Nanobody substitutions against a Chloroflexota DinB-like protein

The target, a DinB-like domain-containing protein from Chloroflexota: MSIRGDQDQPSPEEVERYKRVFQAAWMAFDRAVKAAEGRQLRKGPRGGGRELAGILEHVAGADLSYLSSLGWKVKPSSNVDLPEQFDFIRSEILKGIDAAAGGQLPAVGPKGGKKWPLRFFARYATWHVVDHTWEIEDRIL

The starting nanobody: QVQLQESGGGLVQAGGSLRLSCAASGSFLSYDVMGWYRQAPGKQREFVAISFMARRREAGSVKGRFTISRDNAKNTVYLQMNSLEPEDTAVYYCNVLNSEGEYWGQGTQVTVSA

The site was mostly helical. One stretch of the target, from Arg17 to Arg31, offered small hydrophobic residues flanked by arginines. Another, from Thr126 to Asp138, offered tryptophans and acidic side chains. The nanobody met them with its three CDR loops and part of its framework. Numbering is sequential along each chain and follows no antibody scheme. All structures here were computer models, and effects on binding were predicted from those models without any measurement.

The first variant had phenylalanine in place of Ser99, a CDR3 residue that only grazed the target's Gln23 and Met27. Predicted binding was much weaker, and the starting design remained the running best. The variant could not be placed reliably on the target. A large hydrophobic ring may have suited this partly polar edge poorly, though there were no dependable contacts to confirm that.

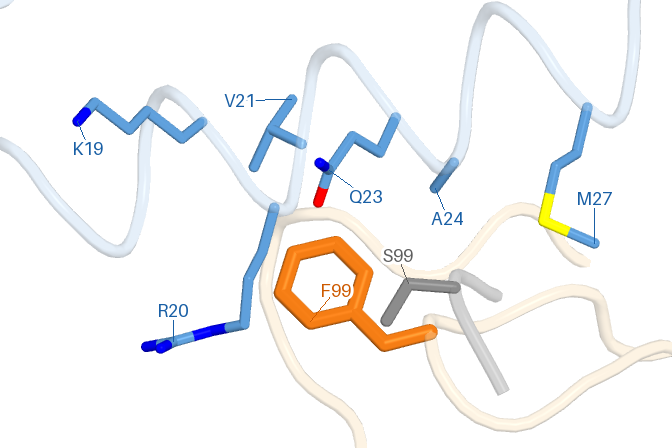
Phenylalanine in place of Ser99, laid onto the earlier pose near the target's Gln23 and Met27, with the old side chain gray, the new one orange and target residues blue. Only one of the repeated predictions is pictured each time, with dashes for its possible hydrogen bonds; a bond that most other predictions lack is treated as absent in the text.

In CDR2, leucine was tried in place of Ala59, which lay lightly against the target's Trp134 and Asp138. This gave much weaker predicted binding and no trustworthy pose. The nanobody's neighboring Glu58 and Gly60 made backbone hydrogen bonds to those same target residues, so the chain ran close to the helix and probably left little room for a bigger side chain.

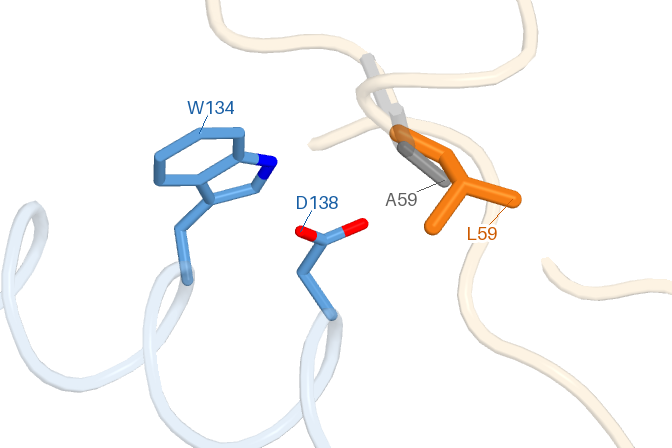
Leucine in place of Ala59, beside the target's Trp134 and Asp138.

The next variant combined proline in place of Val33 with aspartate in place of Gly101. Val33, in CDR1, had rested on the target's Ala24 and Ala28, while Gly101, in CDR3, had brushed its Met27. Predicted binding became far weaker, and the pose was uncertain. Proline restricts the backbone and removes an amide hydrogen, and replacing glycine can strain a turn, so either substitution could have been responsible.

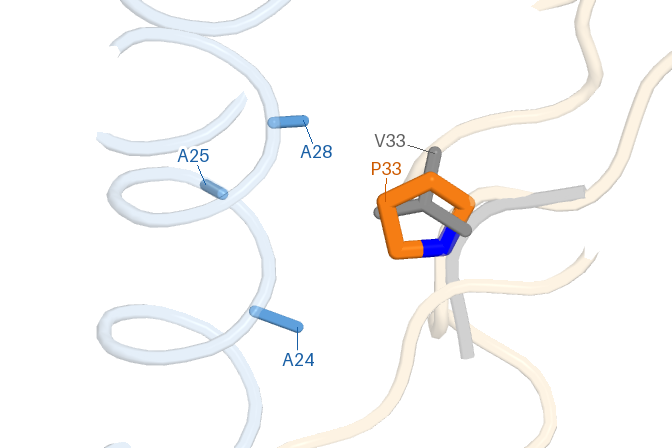
Proline in place of Val33, laid onto the earlier pose by the target's Ala24, Ala25 and Ala28.

Valine in place of Ala59 was then paired with aspartate in place of Glu102. The alanine had only skimmed the target's Trp134 and Asp138, whereas the CDR3 glutamate packed against the target's Arg31 and formed a salt bridge with it. The pair made predicted binding much weaker, with no dependable placement. Branched valine might have crowded the helix, or the shorter acid might have reached the arginine poorly; the effects could not be separated.

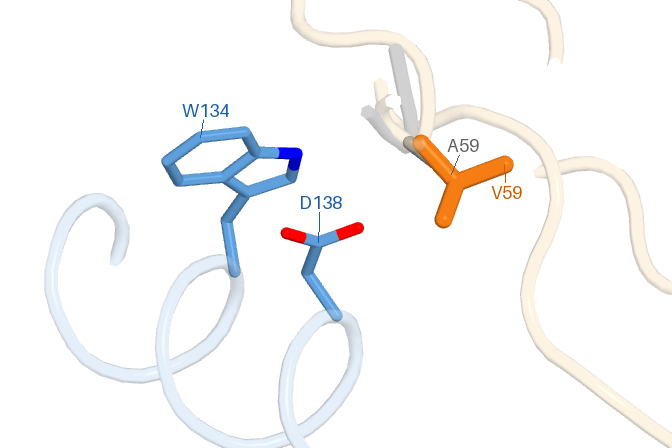
Valine in place of Ala59, with the target's Trp134 and Asp138.

Another variant carried methionine in place of Phe52, whose CDR2 ring sat among the target's Val21, Thr126, Trp127 and Val130. Predicted binding was far weaker here too. No convincing complex emerged. Methionine is hydrophobic but slim and flexible, and it probably could not fill the space between the two helical stretches as the flat ring had.

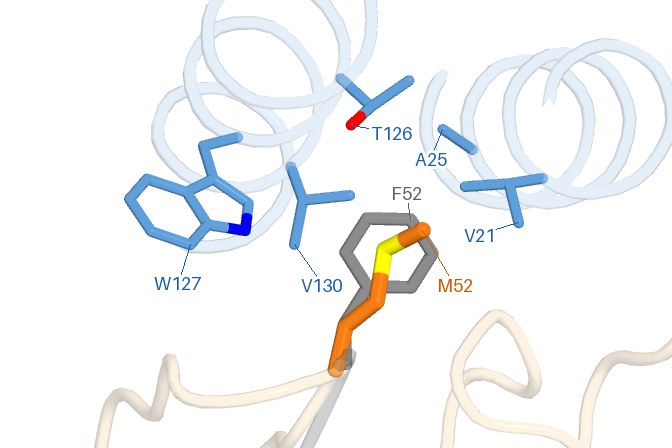
Methionine in place of Phe52, laid onto the earlier pose among the target's Val21, Thr126, Trp127 and Val130.

Back in CDR3, valine went in place of Leu97, which packed against the target's Met27, Ala28 and Arg31. Predicted binding was stronger, and this variant became the running best. Valine kept the contacts with Met27 and Ala28 but no longer reached Arg31, and the nanobody's Glu102 stopped packing on that arginine while retaining its salt bridge. The compact side chain may have fitted the helix more easily, but the contacts alone did not explain the gain.

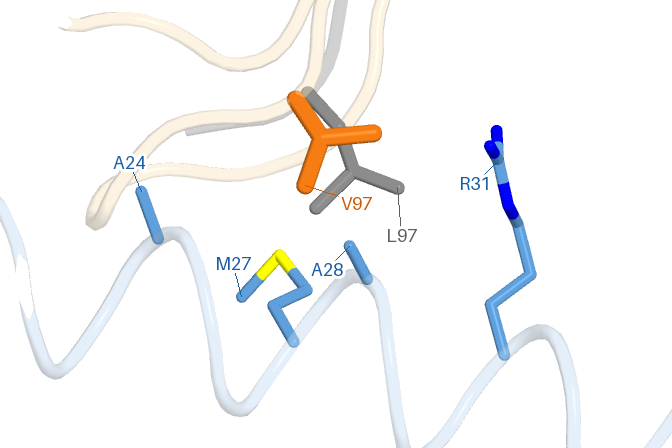
Valine in place of Leu97, facing the target's Ala24, Met27, Ala28 and Arg31.

With Val97 carried forward, proline was put in place of Glu102, the salt-bridge partner of the target's Arg31. The result was much weaker predicted binding. Proline hardly touched the arginine and had no charge to offer it. Losing the ion pair was the likely cause, perhaps compounded by a stiffer CDR3 backbone.

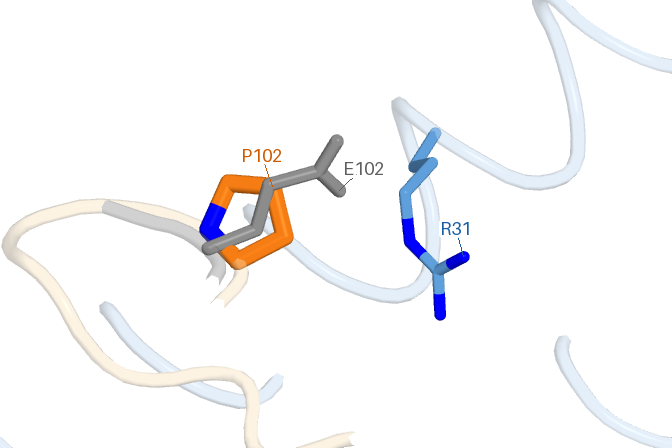
Proline in place of Glu102, near the target's Arg31.

Tyrosine in place of Phe52 added a hydroxyl to the ring that contacted the target's Val21, Thr126, Trp127 and Val130. Predicted binding was much weaker than for the running best, and the nanobody had no reliable pose. The hydroxyl may have lacked either room or a hydrogen-bond partner. Together with the methionine result, this suggested a pocket particular about both shape and polarity.

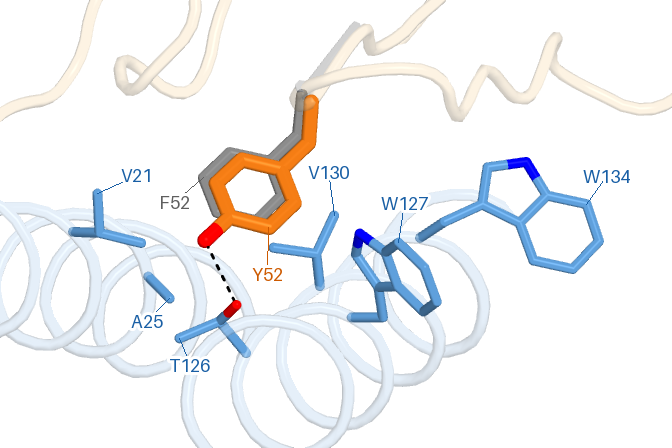
Tyrosine in place of Phe52, surrounded by the target's Val21, Thr126, Trp127, Val130 and Trp134.

Two CDR2 substitutions came together next: glutamate in place of Ile50 and lysine in place of Arg57. Both old side chains lay against the target's Trp134. Predicted binding turned out far weaker. The nanobody adopted a different pose, in which Glu50 packed and formed a salt bridge with the target's Arg123, while Lys57 sat near the like charge of the target's Arg17. Putting an acid where isoleucine had covered the tryptophan plausibly upset the original fit, although it was not tested alone.

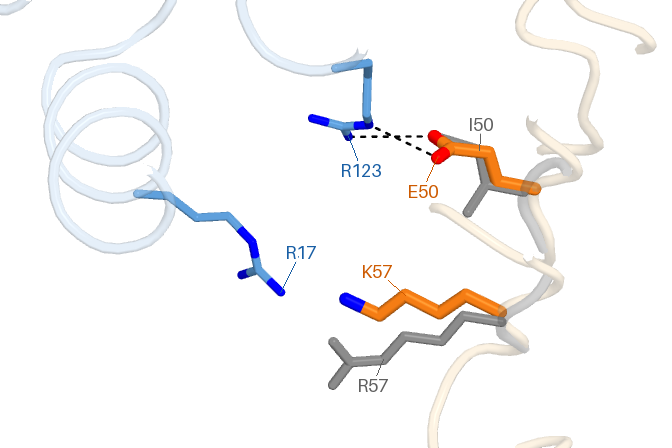
Glutamate in place of Ile50 and lysine in place of Arg57, with the old binder laid onto the new pose by the target's Arg17 and Arg123.

Also in CDR2, glutamine was tried in place of Arg55, which lay on the target's Trp127 and formed a salt bridge with its Asp131. Predicted binding came out stronger, so Gln55 joined Val97 in the running best. Glutamine gave up the salt bridge, but packed on Trp127 and Val130 and hydrogen-bonded to the Trp127 backbone. A shorter, neutral side chain seemed to suit this spot, perhaps because the nanobody's Arg57 could pair with Asp131 without a second positive charge nearby.

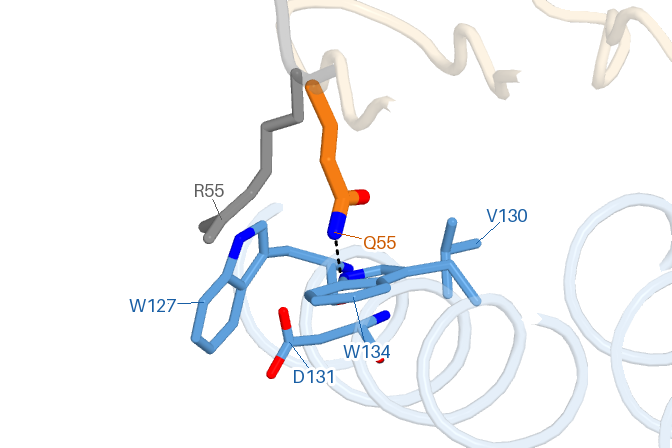
Glutamine in place of Arg55, alongside the target's Trp127, Val130, Asp131 and Trp134.

The following variant had leucine in place of Val97 and histidine in place of Ser99. The valine had contacted the target's Met27 and Ala28, and the serine by now packed on its Gln23. Predicted binding was about the same, and neither substitution was kept. Leucine regained the target's Arg31, histidine touched its Arg20 and Gln23, and the nanobody's Phe52 picked up the target's Ala25. The added contacts brought no net benefit, though a gain from histidine could have masked a cost from leucine.

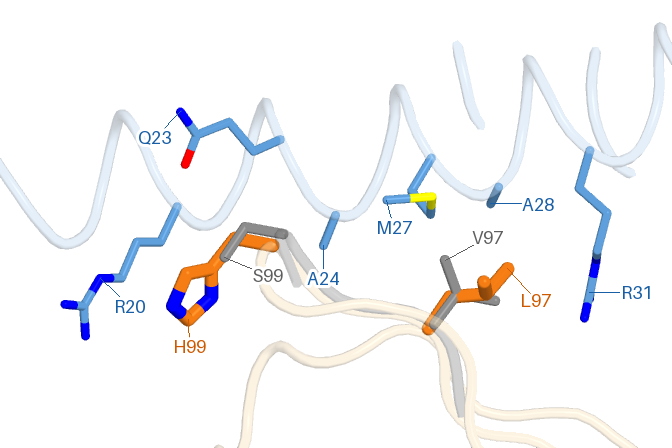
Leucine in place of Val97 and histidine in place of Ser99, along the target's Arg20, Gln23, Met27, Ala28 and Arg31.

Aspartate in place of Arg57 reversed the charge of a residue that paired with the target's Asp131 and lay on its Trp134. Predicted binding was far weaker, with no credible pose. In the earlier arrangement, the new acid would have faced Asp131 and been too short to cover much of the tryptophan, which probably accounted for the loss.

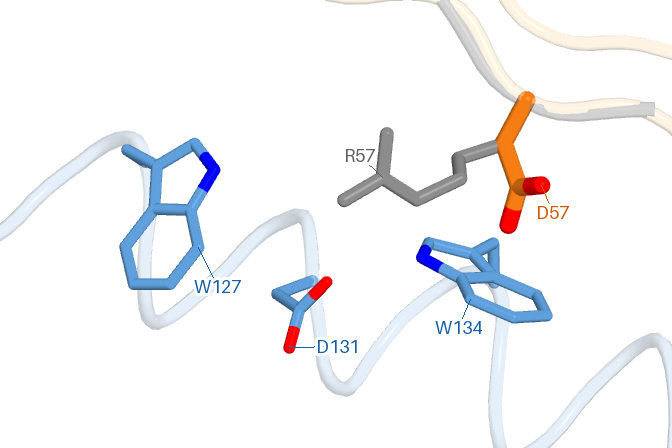
Aspartate in place of Arg57, laid onto the earlier pose near the target's Trp127, Asp131 and Trp134.

In CDR3, threonine went in place of Asn98, which made only glancing contact with the target's Ala24 and Met27. Predicted binding was essentially unchanged, and the running best kept its asparagine. Threonine touched the same residues just as lightly, suggesting that neither small polar side chain contributed much.

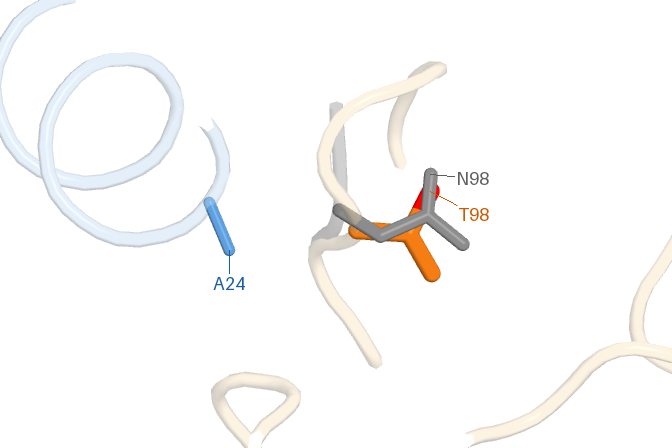
Threonine in place of Asn98, near the target's Ala24.

Aspartate in place of the nanobody's Tyr31 was then combined with lysine in place of Arg57. The CDR1 tyrosine had packed on the target's Arg17, Arg20 and Val21, and Arg57 had engaged its Asp131 and Trp134. Together they gave stronger predicted binding, and both entered the running best. Asp31 still touched Arg17 and Val21 and formed salt bridges with Arg17 and Arg20. Lys57 preserved the old arginine's contacts, and the nanobody's Ser99 gained packing on the target's Arg20. An acid beside a basic patch offered a plausible explanation, but neither substitution was isolated.

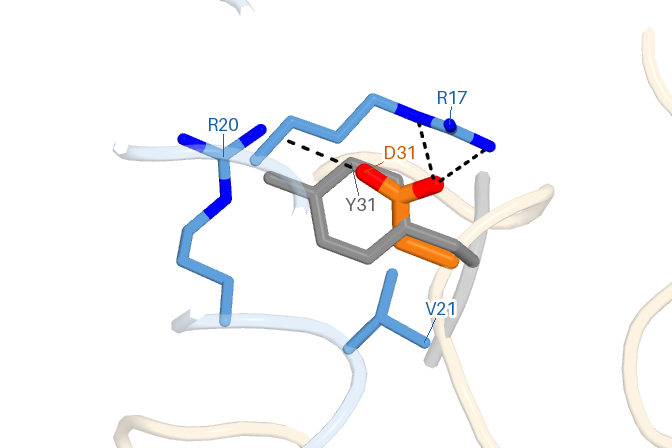
Aspartate in place of the nanobody's Tyr31, beside the target's Arg17, Arg20 and Val21.

Next door in CDR1, glutamate was put in place of Ser30, which had no lasting contact with the target. Predicted binding stayed about level, and the substitution was not retained. Glutamate found no steady partner either. The nanobody's Asp31 lost its salt bridge to the target's Arg20, and Ser99 lost its packing on the target's Gln23, which suggested that these particular contacts were dispensable.

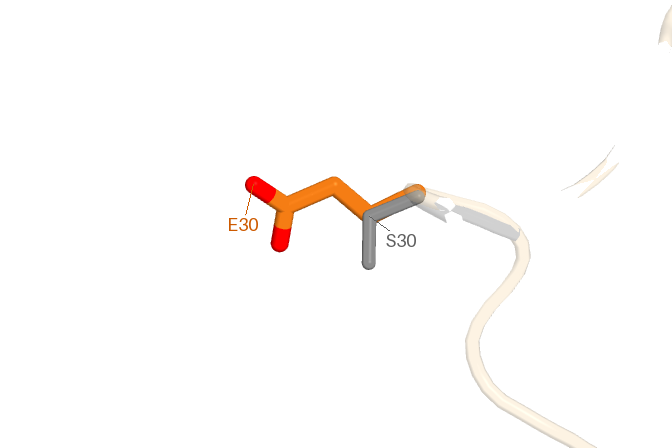
Glutamate in place of Ser30, with no target residue close enough to be drawn.

A further variant had aspartate in place of Phe28 and leucine in place of Gln55. Phe28, in CDR1, made no steady target contact, while Gln55 packed on the target's Trp127 and Val130 and hydrogen-bonded to the Trp127 backbone. There was little change in predicted binding, so the running best stood. Asp28 stayed clear of the target, and Leu55 packed on Trp127 and Asp131 without the hydrogen bond. The nanobody's Asp31 and Ser99 again let go of the target's Arg20 and Gln23, respectively. Neutral packing at position 55 may therefore have mattered more than the hydrogen bond itself.

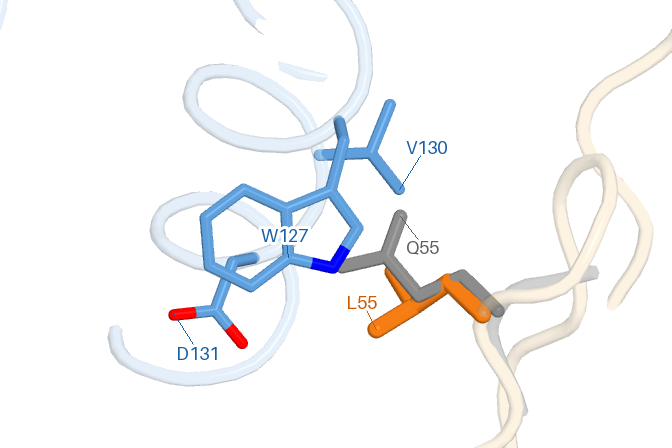
Leucine in place of Gln55, against the target's Trp127, Val130 and Asp131.

Tyrosine in place of Asn95 was tried with aspartate in place of Gly101, both in CDR3. The asparagine had hydrogen-bonded to the target's Arg31, and the glycine had just brushed its Met27. Predicted binding was much weaker, and the pair was dropped. Tyr95 made no steady target contact, although Asp101 formed a salt bridge with Arg31. The lost hydrogen bond, the bulky ring or the removal of glycine could each have outweighed that new ion pair.

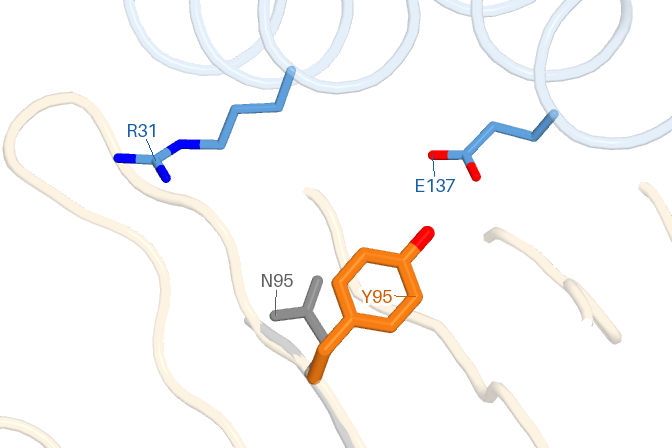
Tyrosine in place of Asn95, near the target's Arg31 and Glu137.

The best design overall had aspartate in place of Tyr31, glutamine in place of Arg55, lysine in place of Arg57 and valine in place of Leu97. Its interface was modelled with confidence, and its predicted binding was far stronger than that of the starting nanobody.

Its sequence was: QVQLQESGGGLVQAGGSLRLSCAASGSFLSDDVMGWYRQAPGKQREFVAISFMAQRKEAGSVKGRFTISRDNAKNTVYLQMNSLEPEDTAVYYCNVVNSEGEYWGQGTQVTVSA

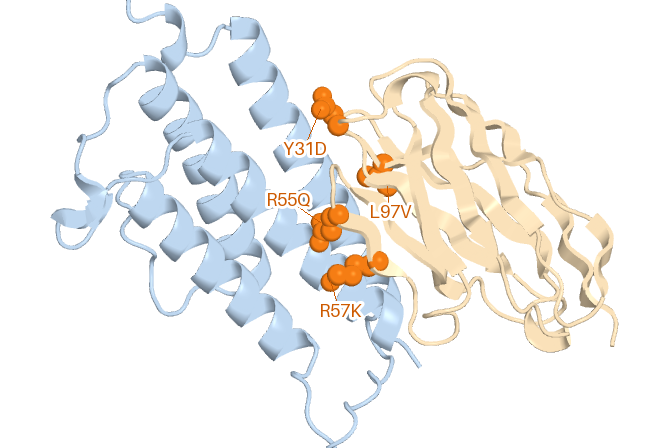
The whole final complex, with the target pale blue, the nanobody pale orange and the side chains that differ from the start as orange spheres.

For this target, the predictions favored a closely fitted hydrophobic center. The nanobody's Phe52 sat against the target's Val21, Thr126 and Val130, Ile50 covered its Val130 and Trp134, and the compact Val33 and Val97 lay along its Ala24, Met27 and Ala28. Around that center, they favored an acid at nanobody position 31 facing the target's Arg17 and Arg20, a neutral residue at 55 against its Trp127, and a long basic side chain at 57 for its Asp131 and Trp134. The target's Arg31 was met by the nanobody's Glu102, Asn95 and Tyr37. The framework's Tyr37, Gln44, Phe47 and Gly60, along with Glu58 in CDR2, held their contacts but were never varied.

The predictions argued against methionine or tyrosine at nanobody position 52, leucine at 59, aspartate at 57, phenylalanine at 99 and proline at 102. Proline at 33, glutamate at 50, valine at 59, tyrosine at 95 and aspartate at 101 or 102 were also suspect, though each appeared only alongside another substitution. Acids added at positions 28 and 30, out of reach of the target, brought no evident gain in predicted binding.